How can a nanobody grip a helical surface where charged side chains, many of them arginines, lie among nonpolar ones? Charged groups give up water reluctantly and need suitable partners, while nonpolar groups need a close fit. The target posing this problem is an Hpt domain-containing protein from Gemmobacter.

Target sequence: MACAVIALSPREFLREDAGAISEICDRLGPDTAARVLARSIEDLALAVAAIATQVRLHDLADVQWHSRRVQKLALGLGLISLANVAGDLRRSHSDPTAFAAVCARLMRVASRSLVGLSREWVAGR

Starting nanobody: QVQLQESGGGLVQPGGSLRLSCAASGFPPRRYAMGWFRQAPGKEREFVAASISYYDITNYADSVKGRFTISTDNAKNTVYLQMNSLNSGDTAVYYCAATDLVLLDLDRPEWYDYWGQGTQVTVSS

This is the structural model for those sequences.
């Protein structure tokens, strides 16, 4: 059950809205919420991977699109730090040095956020 | 490329009915959140109805509950809004919208990535 556990560990470098997932569960019920959350976590991972691929291949045509997707998915899942970094990436497109630095930060924050969700997802199943 | 085209608007008397259609191309609407919004002159765009047929999720604005029905014909890639018992407050341009970000509040227009051009509905006595 995706709804069962909210991480209680302090995350001095990652901000989370602990109520976001429980609100989804309350609105949709546990079975539908589990399906929606599983899809949304997968979509978040795919959007992050798409950004990484486009940066690695120096093909930045859709980075703005995928960054917006990451920001929206992160907000819906309560991943505030990830949403903020995705917003920073969208605003850094005109400065190549800032863009590269924010992209590296996005990848690290996304990896940590997704590991945290995976542990919560497994624990609540 | 994702595109949405509304049709079916027109002039109708109070108490009458219309069915709006939204033809979708470039994506399968069954797995997307498909929304209907409307905007009267001088007013902000407001939520009417939304659904994700894959998850059997529907949501309606309070002002249209019981009168409007959203549905999807996946074979035709078309989303419908059946509007019954129309009154003058329903006069607006109606927009079809879509997003694949299905965990979010479906009544928020900022979550929708794709928009049609709109179709006029006028209810006049």
């Amino acid at each position: 059950m995706a709804c069962a556990v909210i991480a209680l560990s302090p995350r001095e470098f990652l901000r989370e809205d602990a109520g976001a997932i429980s609100e989804i569960c309350d609105r949709l019920g546990p079975d539908t919420a589990a399906r929606v959350l599983a899809r949304s976590i997968e979509d978040l991972a795919l959007a992050v991977a798409a950004i990484a691929t486009q940066v690695r291949l120096h093909d930045l045509a859709d980075v703005q699109w995928h960054s917006r997707r990451v920001q929206k998915l992160a907000l819906g899942l309560g991943l505030i730090s990830l949403a903020n970094v995705a917003g920073d990436l969208r605003r850094s497109h005109s400065d190549p040095t800032a863009f590269a630095a924010v992209c590296a930060r996005l990848m690290r924050v996304a990896s940590r956020s997704l590991v945290g969700l995976s542990r919560e997802w497994v624990a609540g199943r | 490329q994702v595109q949405l085209q509304e049709s079916g608007g027109g002039l109708v008397q109070p108490g009458g009915s219309l069915r709006l259609s939204c033809a979708a191309s470039g994506f399968p609407p069954r797995r997307y959140a498909m929304g209907w919004f409307r905007q009267a002159p001088g007013k902000e765009r407001e939520f009417v109805a939304a659904s994700i047929s894959y998850y059997d999720i529907t949501n309606y604005a309070d002002s249209v509950k019981g009168r409007f029905t959203i549905s999807t014909d996946n074979a035709k890639n078309t989303v419908y809004l059946q509007m019954n018992s129309l009154n003058s407050g329903d006069t607006a341009v109606y927009y079809c919208a879509a997003t694949d970000l299905v965990l979010l509040d479906l009544d928020r227009p900022e979550w929708y990535d794709y928009w049609g051009q709109g179709t006029q509905v006028t209810v006049s006595s």

All structures and outcomes here come from computational prediction, not measurement. Residues are numbered sequentially along each chain, without an antibody numbering scheme. Every mutation is in the binder, and each mutant is built on and compared with the running best, initially the starting nanobody.

## Mutant 1

In CDR3, Leu101 packs against the target's Lys72 and Leu73, Leu103 meets its Ser40, Gly76 and Leu77, and Tyr112 has no steady contact. True or false: L101I + L103E + Y112I is predicted to favor binding.

Result: False; it is predicted to disfavor binding strongly. No reliable pose emerges. Placing a charge in Leu103's largely nonpolar surroundings may be costly, but the three mutations cannot be separated.

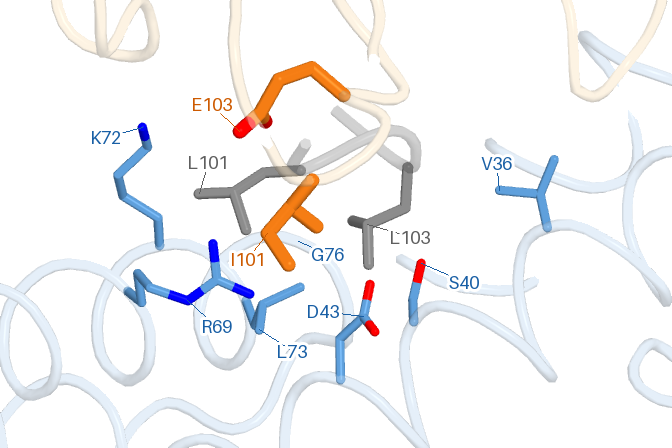
L103E and L101I, laid onto the earlier pose near target Ser40, Lys72, Leu73 and Gly76, with old side chains gray, new ones orange and target residues blue. Each close-up shows one of several predicted models, with close polar atoms joined by dashes; the text follows the consensus of the predictions, so the two can differ.

## Mutant 2

Glu110 in CDR3 only grazes the target's Arg68. Is E110D a predicted gain-of-affinity mutation?

Result: Yes, predicted affinity improves. Asp110 makes backbone hydrogen bonds with target Arg68 and Lys72. Binder Leu104 moves from Lys72 to the target's Ile24 and Arg27, while binder Asp105 loses its salt bridge to Arg27. The shorter acid may let the loop settle differently. E110D is carried forward.

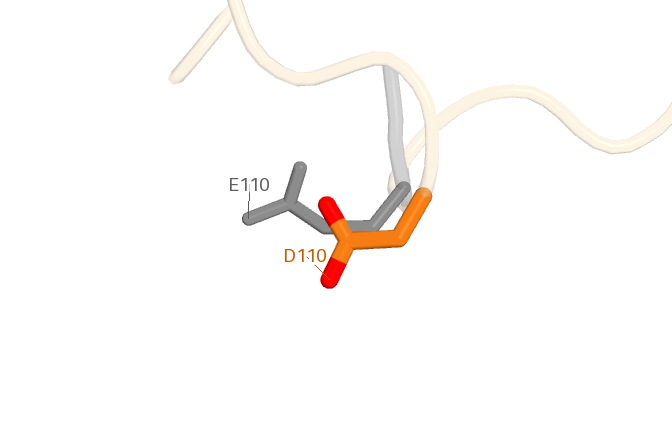
E110D, with no target residue near enough to draw.

## Mutant 3

Arg108 in CDR3 has no lasting contact with the target. Would dropping R108L from the panel mean missing a better predicted binder?

Result: No; predicted binding declines. Leu108 makes no steady contact either. Binder Trp111 gains target Leu75 and binder Leu104 loses target Arg27, so the effect may be indirect, through loop shape.

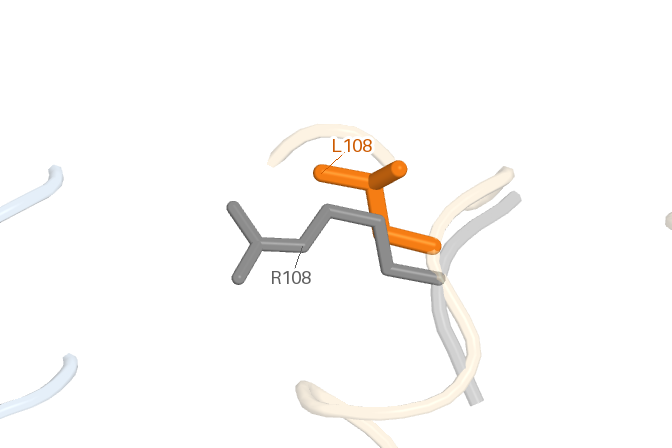
R108L, with no target residue within drawing range.

## Mutant 4

Tyr32 in CDR1 has no steady contact. In CDR2, Tyr54 brushes the target's Arg35, and Tyr55 packs against its Arg35 and Val36. Does Y32W + Y54E + Y55F improve predicted affinity?

Result: Yes, predicted affinity rises. Glu54 forms a salt bridge with target Arg39 and a backbone hydrogen bond with Arg35. Phe55 adds Arg39 to its packing, while Trp32 stays uninvolved. An acid suits these arginines, though no single mutation can be credited. All three are carried forward.

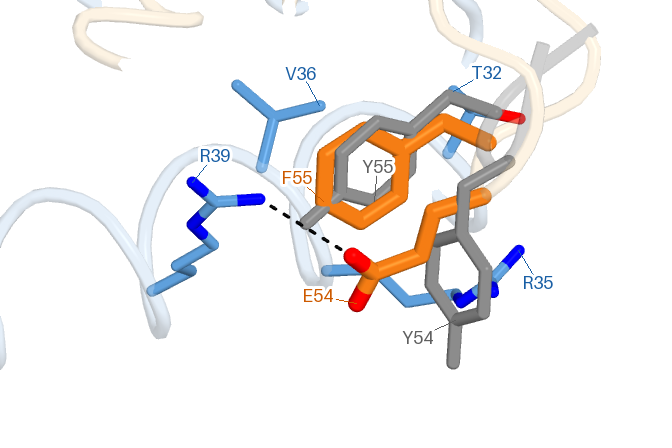
Y55F and Y54E beside target Thr32, Arg35, Val36 and Arg39.

## Mutant 5

Ile57 in CDR2 rests on the target's Leu28 and Thr32. Can I57K be regarded as beneficial for predicted engagement?

Result: No, it is predicted to be detrimental. Lys57 keeps only Leu28, and the binder loses Glu54's hydrogen bond to Arg35 and Phe55's packing on Arg39. A positive charge probably suits this nonpolar patch poorly, especially with target Arg27 nearby.

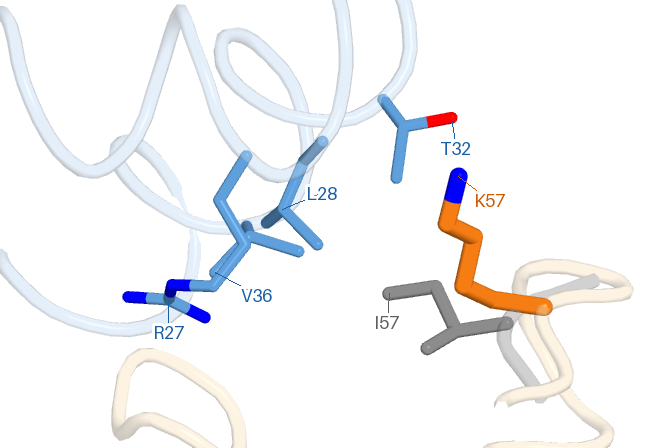
I57K with target Arg27, Leu28, Thr32 and Val36.

## Mutant 6

Leu103 in CDR3 now packs against the target's Ile24, Ser40, Gly76 and Leu77. True or false: L103G is predicted to favor binding.

Result: True, predicted binding improves, although Gly103 makes no steady contact. Binder Val102 gains a backbone hydrogen bond with target Ser40, and binder Leu104 trades target Lys72 for Ile24 and Arg27. Glycine's small size and flexibility may let its neighbors seat better. L103G is carried forward.

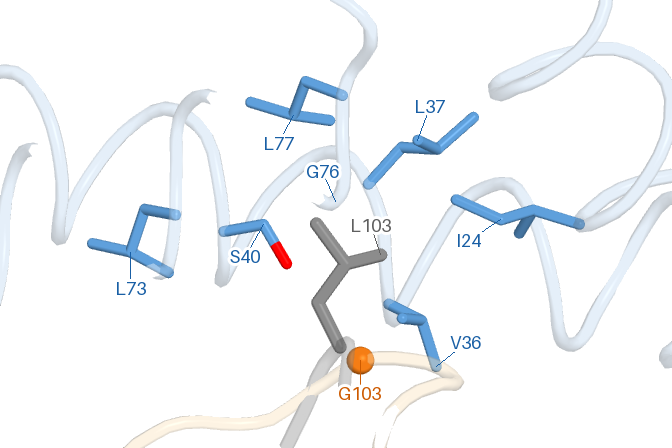
L103G amid target Ile24, Ser40, Gly76 and Leu77.

## Mutant 7

Asp100 in CDR3 has a salt bridge to the target's Arg69 and a backbone hydrogen bond with its Arg39. Is D100S a predicted gain-of-affinity mutation?

Result: No, predicted affinity is about the same. Ser100 keeps the backbone bond and hydrogen-bonds to Arg69, while binder Asp113 picks up a salt bridge to that arginine, perhaps compensating. Asp100 stays.

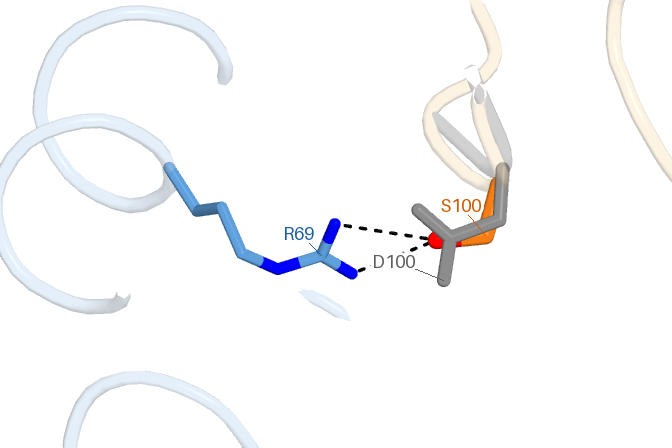
D100S next to target Arg69.

## Mutant 8

Arg31 in CDR1 makes a backbone hydrogen bond with the target's Arg39, bringing two positive charges close. Would omitting R31S mean missing a better predicted binder?

Result: No, it is predicted to bind about as well. Ser31 hardly reaches Arg39, and binder Asp100 also loses its bond to that residue. Relief from repulsion may be offset by the lost bonds. Arg31 stays.

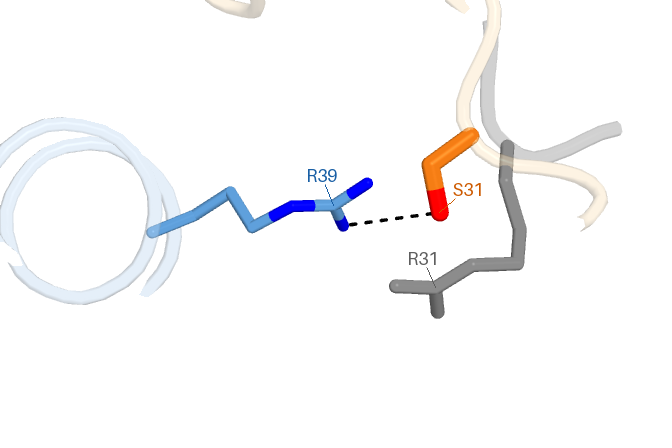
R31S next to target Arg39.

## Mutant 9

Leu101 in CDR3 lies against the target's Arg69, Lys72 and Leu73. Does L101E improve predicted affinity?

Result: No, predicted affinity drops sharply. Glu101 forms salt bridges with Arg69 and Lys72 but loses Leu73, and binder Val102 loses its bond to target Ser40. The ion pairs probably cannot repay the lost nonpolar packing and the cost of dehydrating a carboxylate near target Asp43.

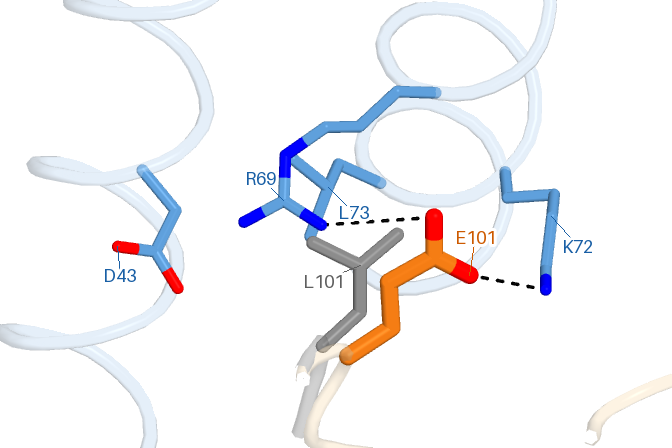
L101E among target Asp43, Arg69, Lys72 and Leu73.

## Mutant 10

Asp105 in CDR3 now just skims the target's Gly76. Can D105L be regarded as beneficial for predicted engagement?

Result: Yes, it is predicted to be beneficial. Leu105 packs against target Leu75 and Gly76, a nonpolar surface that likely suits it better than an unpaired acid. Binder Leu101 also gains target Asp43 and binder Tyr112 bonds to Arg68, although CDR2 loses two interactions, Glu54's with Arg35 and Ile57's with Thr32. D105L is carried forward.

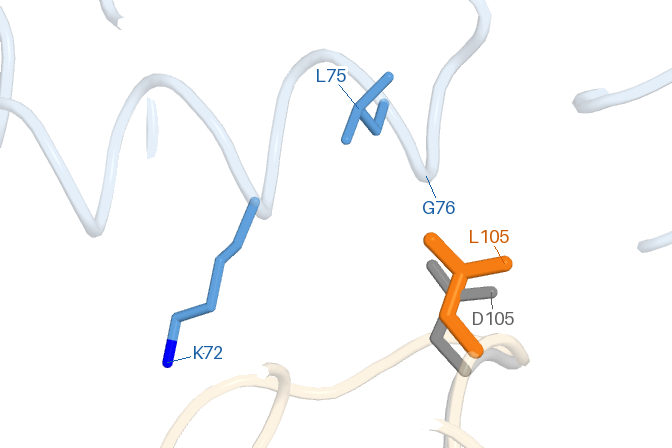
D105L beside target Lys72, Leu75 and Gly76.

## Mutant 11

Leu104 in CDR3 nestles against the target's Glu23, Ile24, Arg27 and Leu28. True or false: L104F is predicted to favor binding.

Result: False; it is predicted to disfavor binding. Phe104 keeps Ile24 and Leu28 but exchanges Glu23 and Arg27 for Val36 and Leu37, and binder Tyr112 loses its bond to target Arg68. The larger ring seems to need a different seat, which may strain the loop.

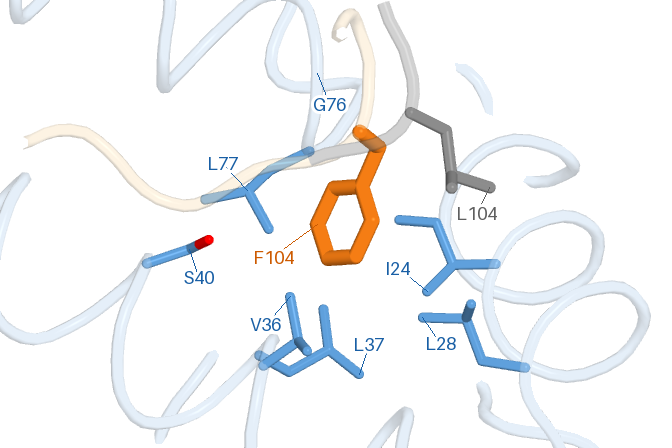
L104F with target Ile24, Leu28, Val36 and Leu37.

## Mutant 12

Arg31 has its backbone bond with target Arg39. In CDR3, Leu106 has no steady contact, while Trp111 packs against target Lys72 and shares a backbone hydrogen bond with it. Is R31T + L106I + W111F a predicted gain-of-affinity combination?

Result: No, it reduces predicted affinity. Thr31 hydrogen-bonds to Arg39, Ile106 stays uninvolved, and Phe111 keeps only the backbone bond. Binder Arg30 pairs with target Asp43 but approaches the like charges of Arg39 and Arg69, and binder Glu54 loses its salt bridge. This mutant alone cannot show which mutation is responsible.

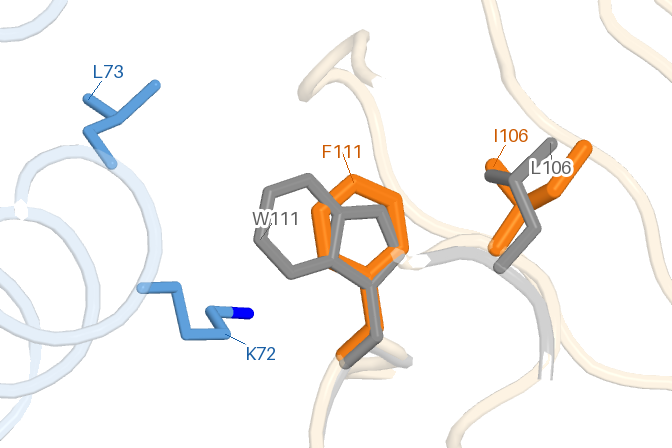
W111F and L106I, with target Lys72 and Leu73.

## Mutant 13

Phe55 in CDR2 covers the target's Thr32, Arg35 and Val36. Would leaving out F55P mean missing a better predicted binder?

Result: No; predicted binding declines steeply. Pro55 touches the same three residues, but neighboring Glu54 loses its salt bridge to target Arg39. Despite some new contacts elsewhere, proline probably offers too little surface and constrains the loop's backbone.

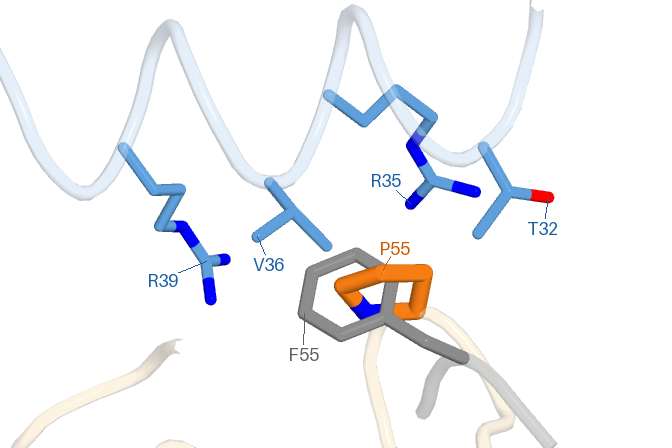
F55P against target Thr32, Arg35, Val36 and Arg39.

## Mutant 14

Trp111 in CDR3 holds the target's Lys72 through packing and a backbone hydrogen bond. Does W111Y improve predicted affinity?

Result: No, predicted affinity drops. Tyr111 retains both interactions, though binder Leu101 loses target Asp43. The contacts explain little; tryptophan's broader ring may cover the lysine or brace the loop better.

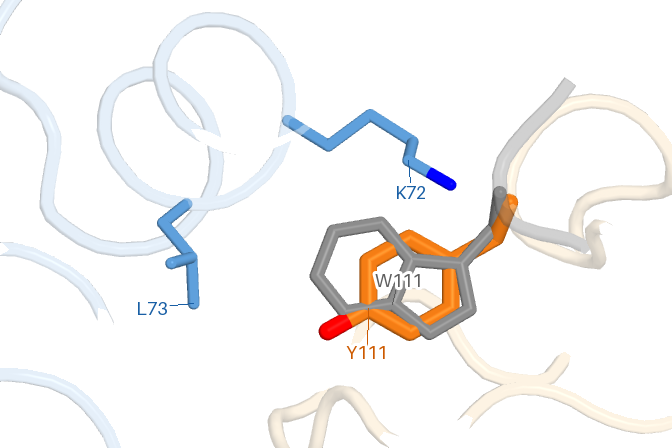
W111Y beside target Lys72 and Leu73.

## Mutant 15

Phe55 packs against target Thr32, Arg35 and Val36, Leu104 against Glu23, Ile24, Arg27 and Leu28, and Tyr112 has a backbone hydrogen bond with target Arg68. Can F55N + L104I + Y112F be regarded as beneficial for predicted engagement?

Result: No, it is predicted to be highly detrimental. The pose shifts, Asn55 and Phe112 have no steady contacts, and Ile104 only skims target Val36, Ser40, Leu73 and Gly76. Losing the ring at 55 is a plausible cause, given F55P, but is not isolated here.

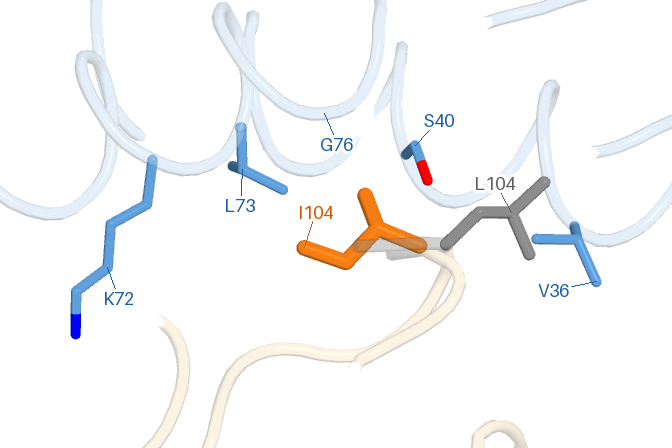
L104I, with the old binder laid onto the new pose, near target Val36, Ser40, Leu73 and Gly76.

## Mutant 16

In the running best, Leu104 still contacts target Glu23, Ile24, Arg27 and Leu28. True or false: L104I alone is predicted to favor binding.

Result: False; predicted binding is essentially unaffected. Ile104 keeps all four partners, suggesting that either aliphatic isomer fits. Mutant 15's decline therefore probably involves F55N, Y112F or the combination. Leu104 stays.

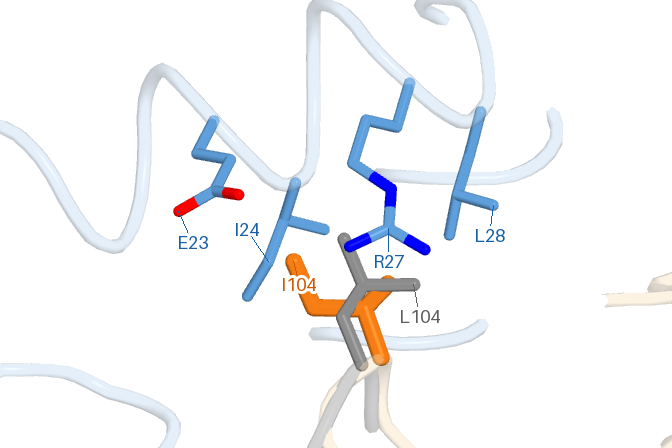
L104I with target Glu23, Ile24, Arg27 and Leu28.

## Mutant 17

Trp111 remains packed against, and backbone-bonded to, the target's Lys72. Is W111F alone a predicted gain-of-affinity mutation?

Result: No, it reduces predicted affinity. Phe111 keeps both interactions, but binder Leu101 again loses target Asp43. Both smaller aromatics fall short, suggesting that ring size matters, and W111F could account for mutant 12's decline.

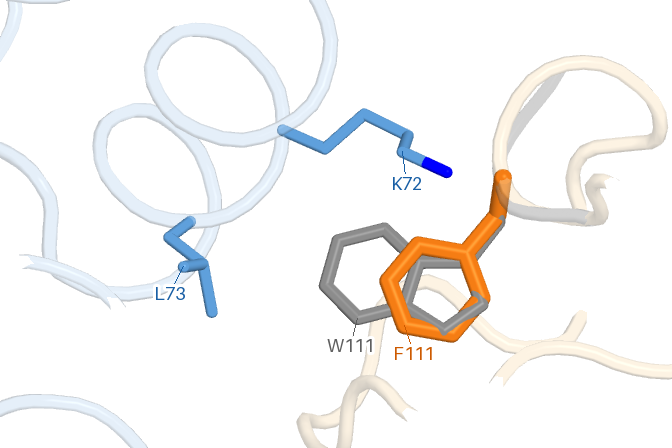
W111F beside target Lys72 and Leu73.

## What this target wants

The best design overall is mutant 10, carrying Y32W + Y54E + Y55F + L103G + D105L + E110D. Its modelled interface is confident, and it is predicted to bind far better than the start.

Final sequence: QVQLQESGGGLVQPGGSLRLSCAASGFPPRRWAMGWFRQAPGKEREFVAASISEFDITNYADSVKGRFTISTDNAKNTVYLQMNSLNSGDTAVYYCAATDLVGLLLDRPDWYDYWGQGTQVTVSS

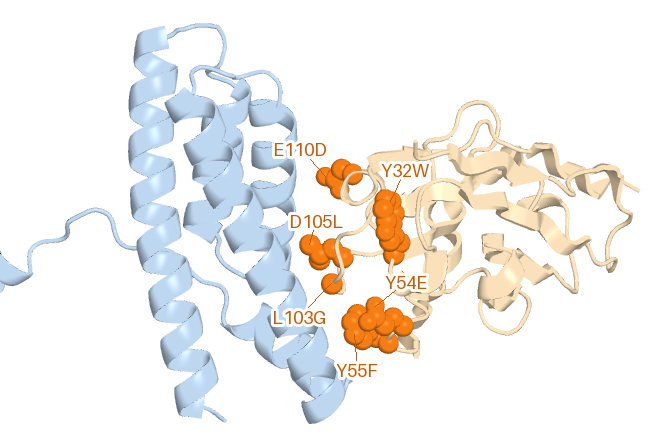
The whole final complex, with the target pale blue, the binder pale orange and side chains that differ from the start as orange spheres.

The predictions favor nonpolar packing at the heart of CDR3: Leu101 against target Lys72 and Leu73, leucine or isoleucine at 104 against Ile24 and Leu28, and Leu105 against Leu75 and Gly76. They prefer glycine to leucine at 103, aspartate to glutamate at 110, and tryptophan at 111 on target Lys72. In CDR2 they favor an aromatic ring at 55 over target Arg35 and Val36, with nonpolar Ile57 on Leu28.

Binder acids complete the modelled interface: Glu54 pairs with target Arg39, Asp100 with Arg69, and Asp113 with Arg68 and Lys72. Asp113 and Tyr114 also rest on target Trp65, though neither is tested. Serine is tolerated at 31 or 100.

The predictions disfavor glutamate at 101, lysine at 57, proline at 55, phenylalanine at 104, smaller rings at 111 and leucine in place of Arg108. Even on this arginine-rich surface, they warn against trading well-fitted nonpolar packing for salt bridges.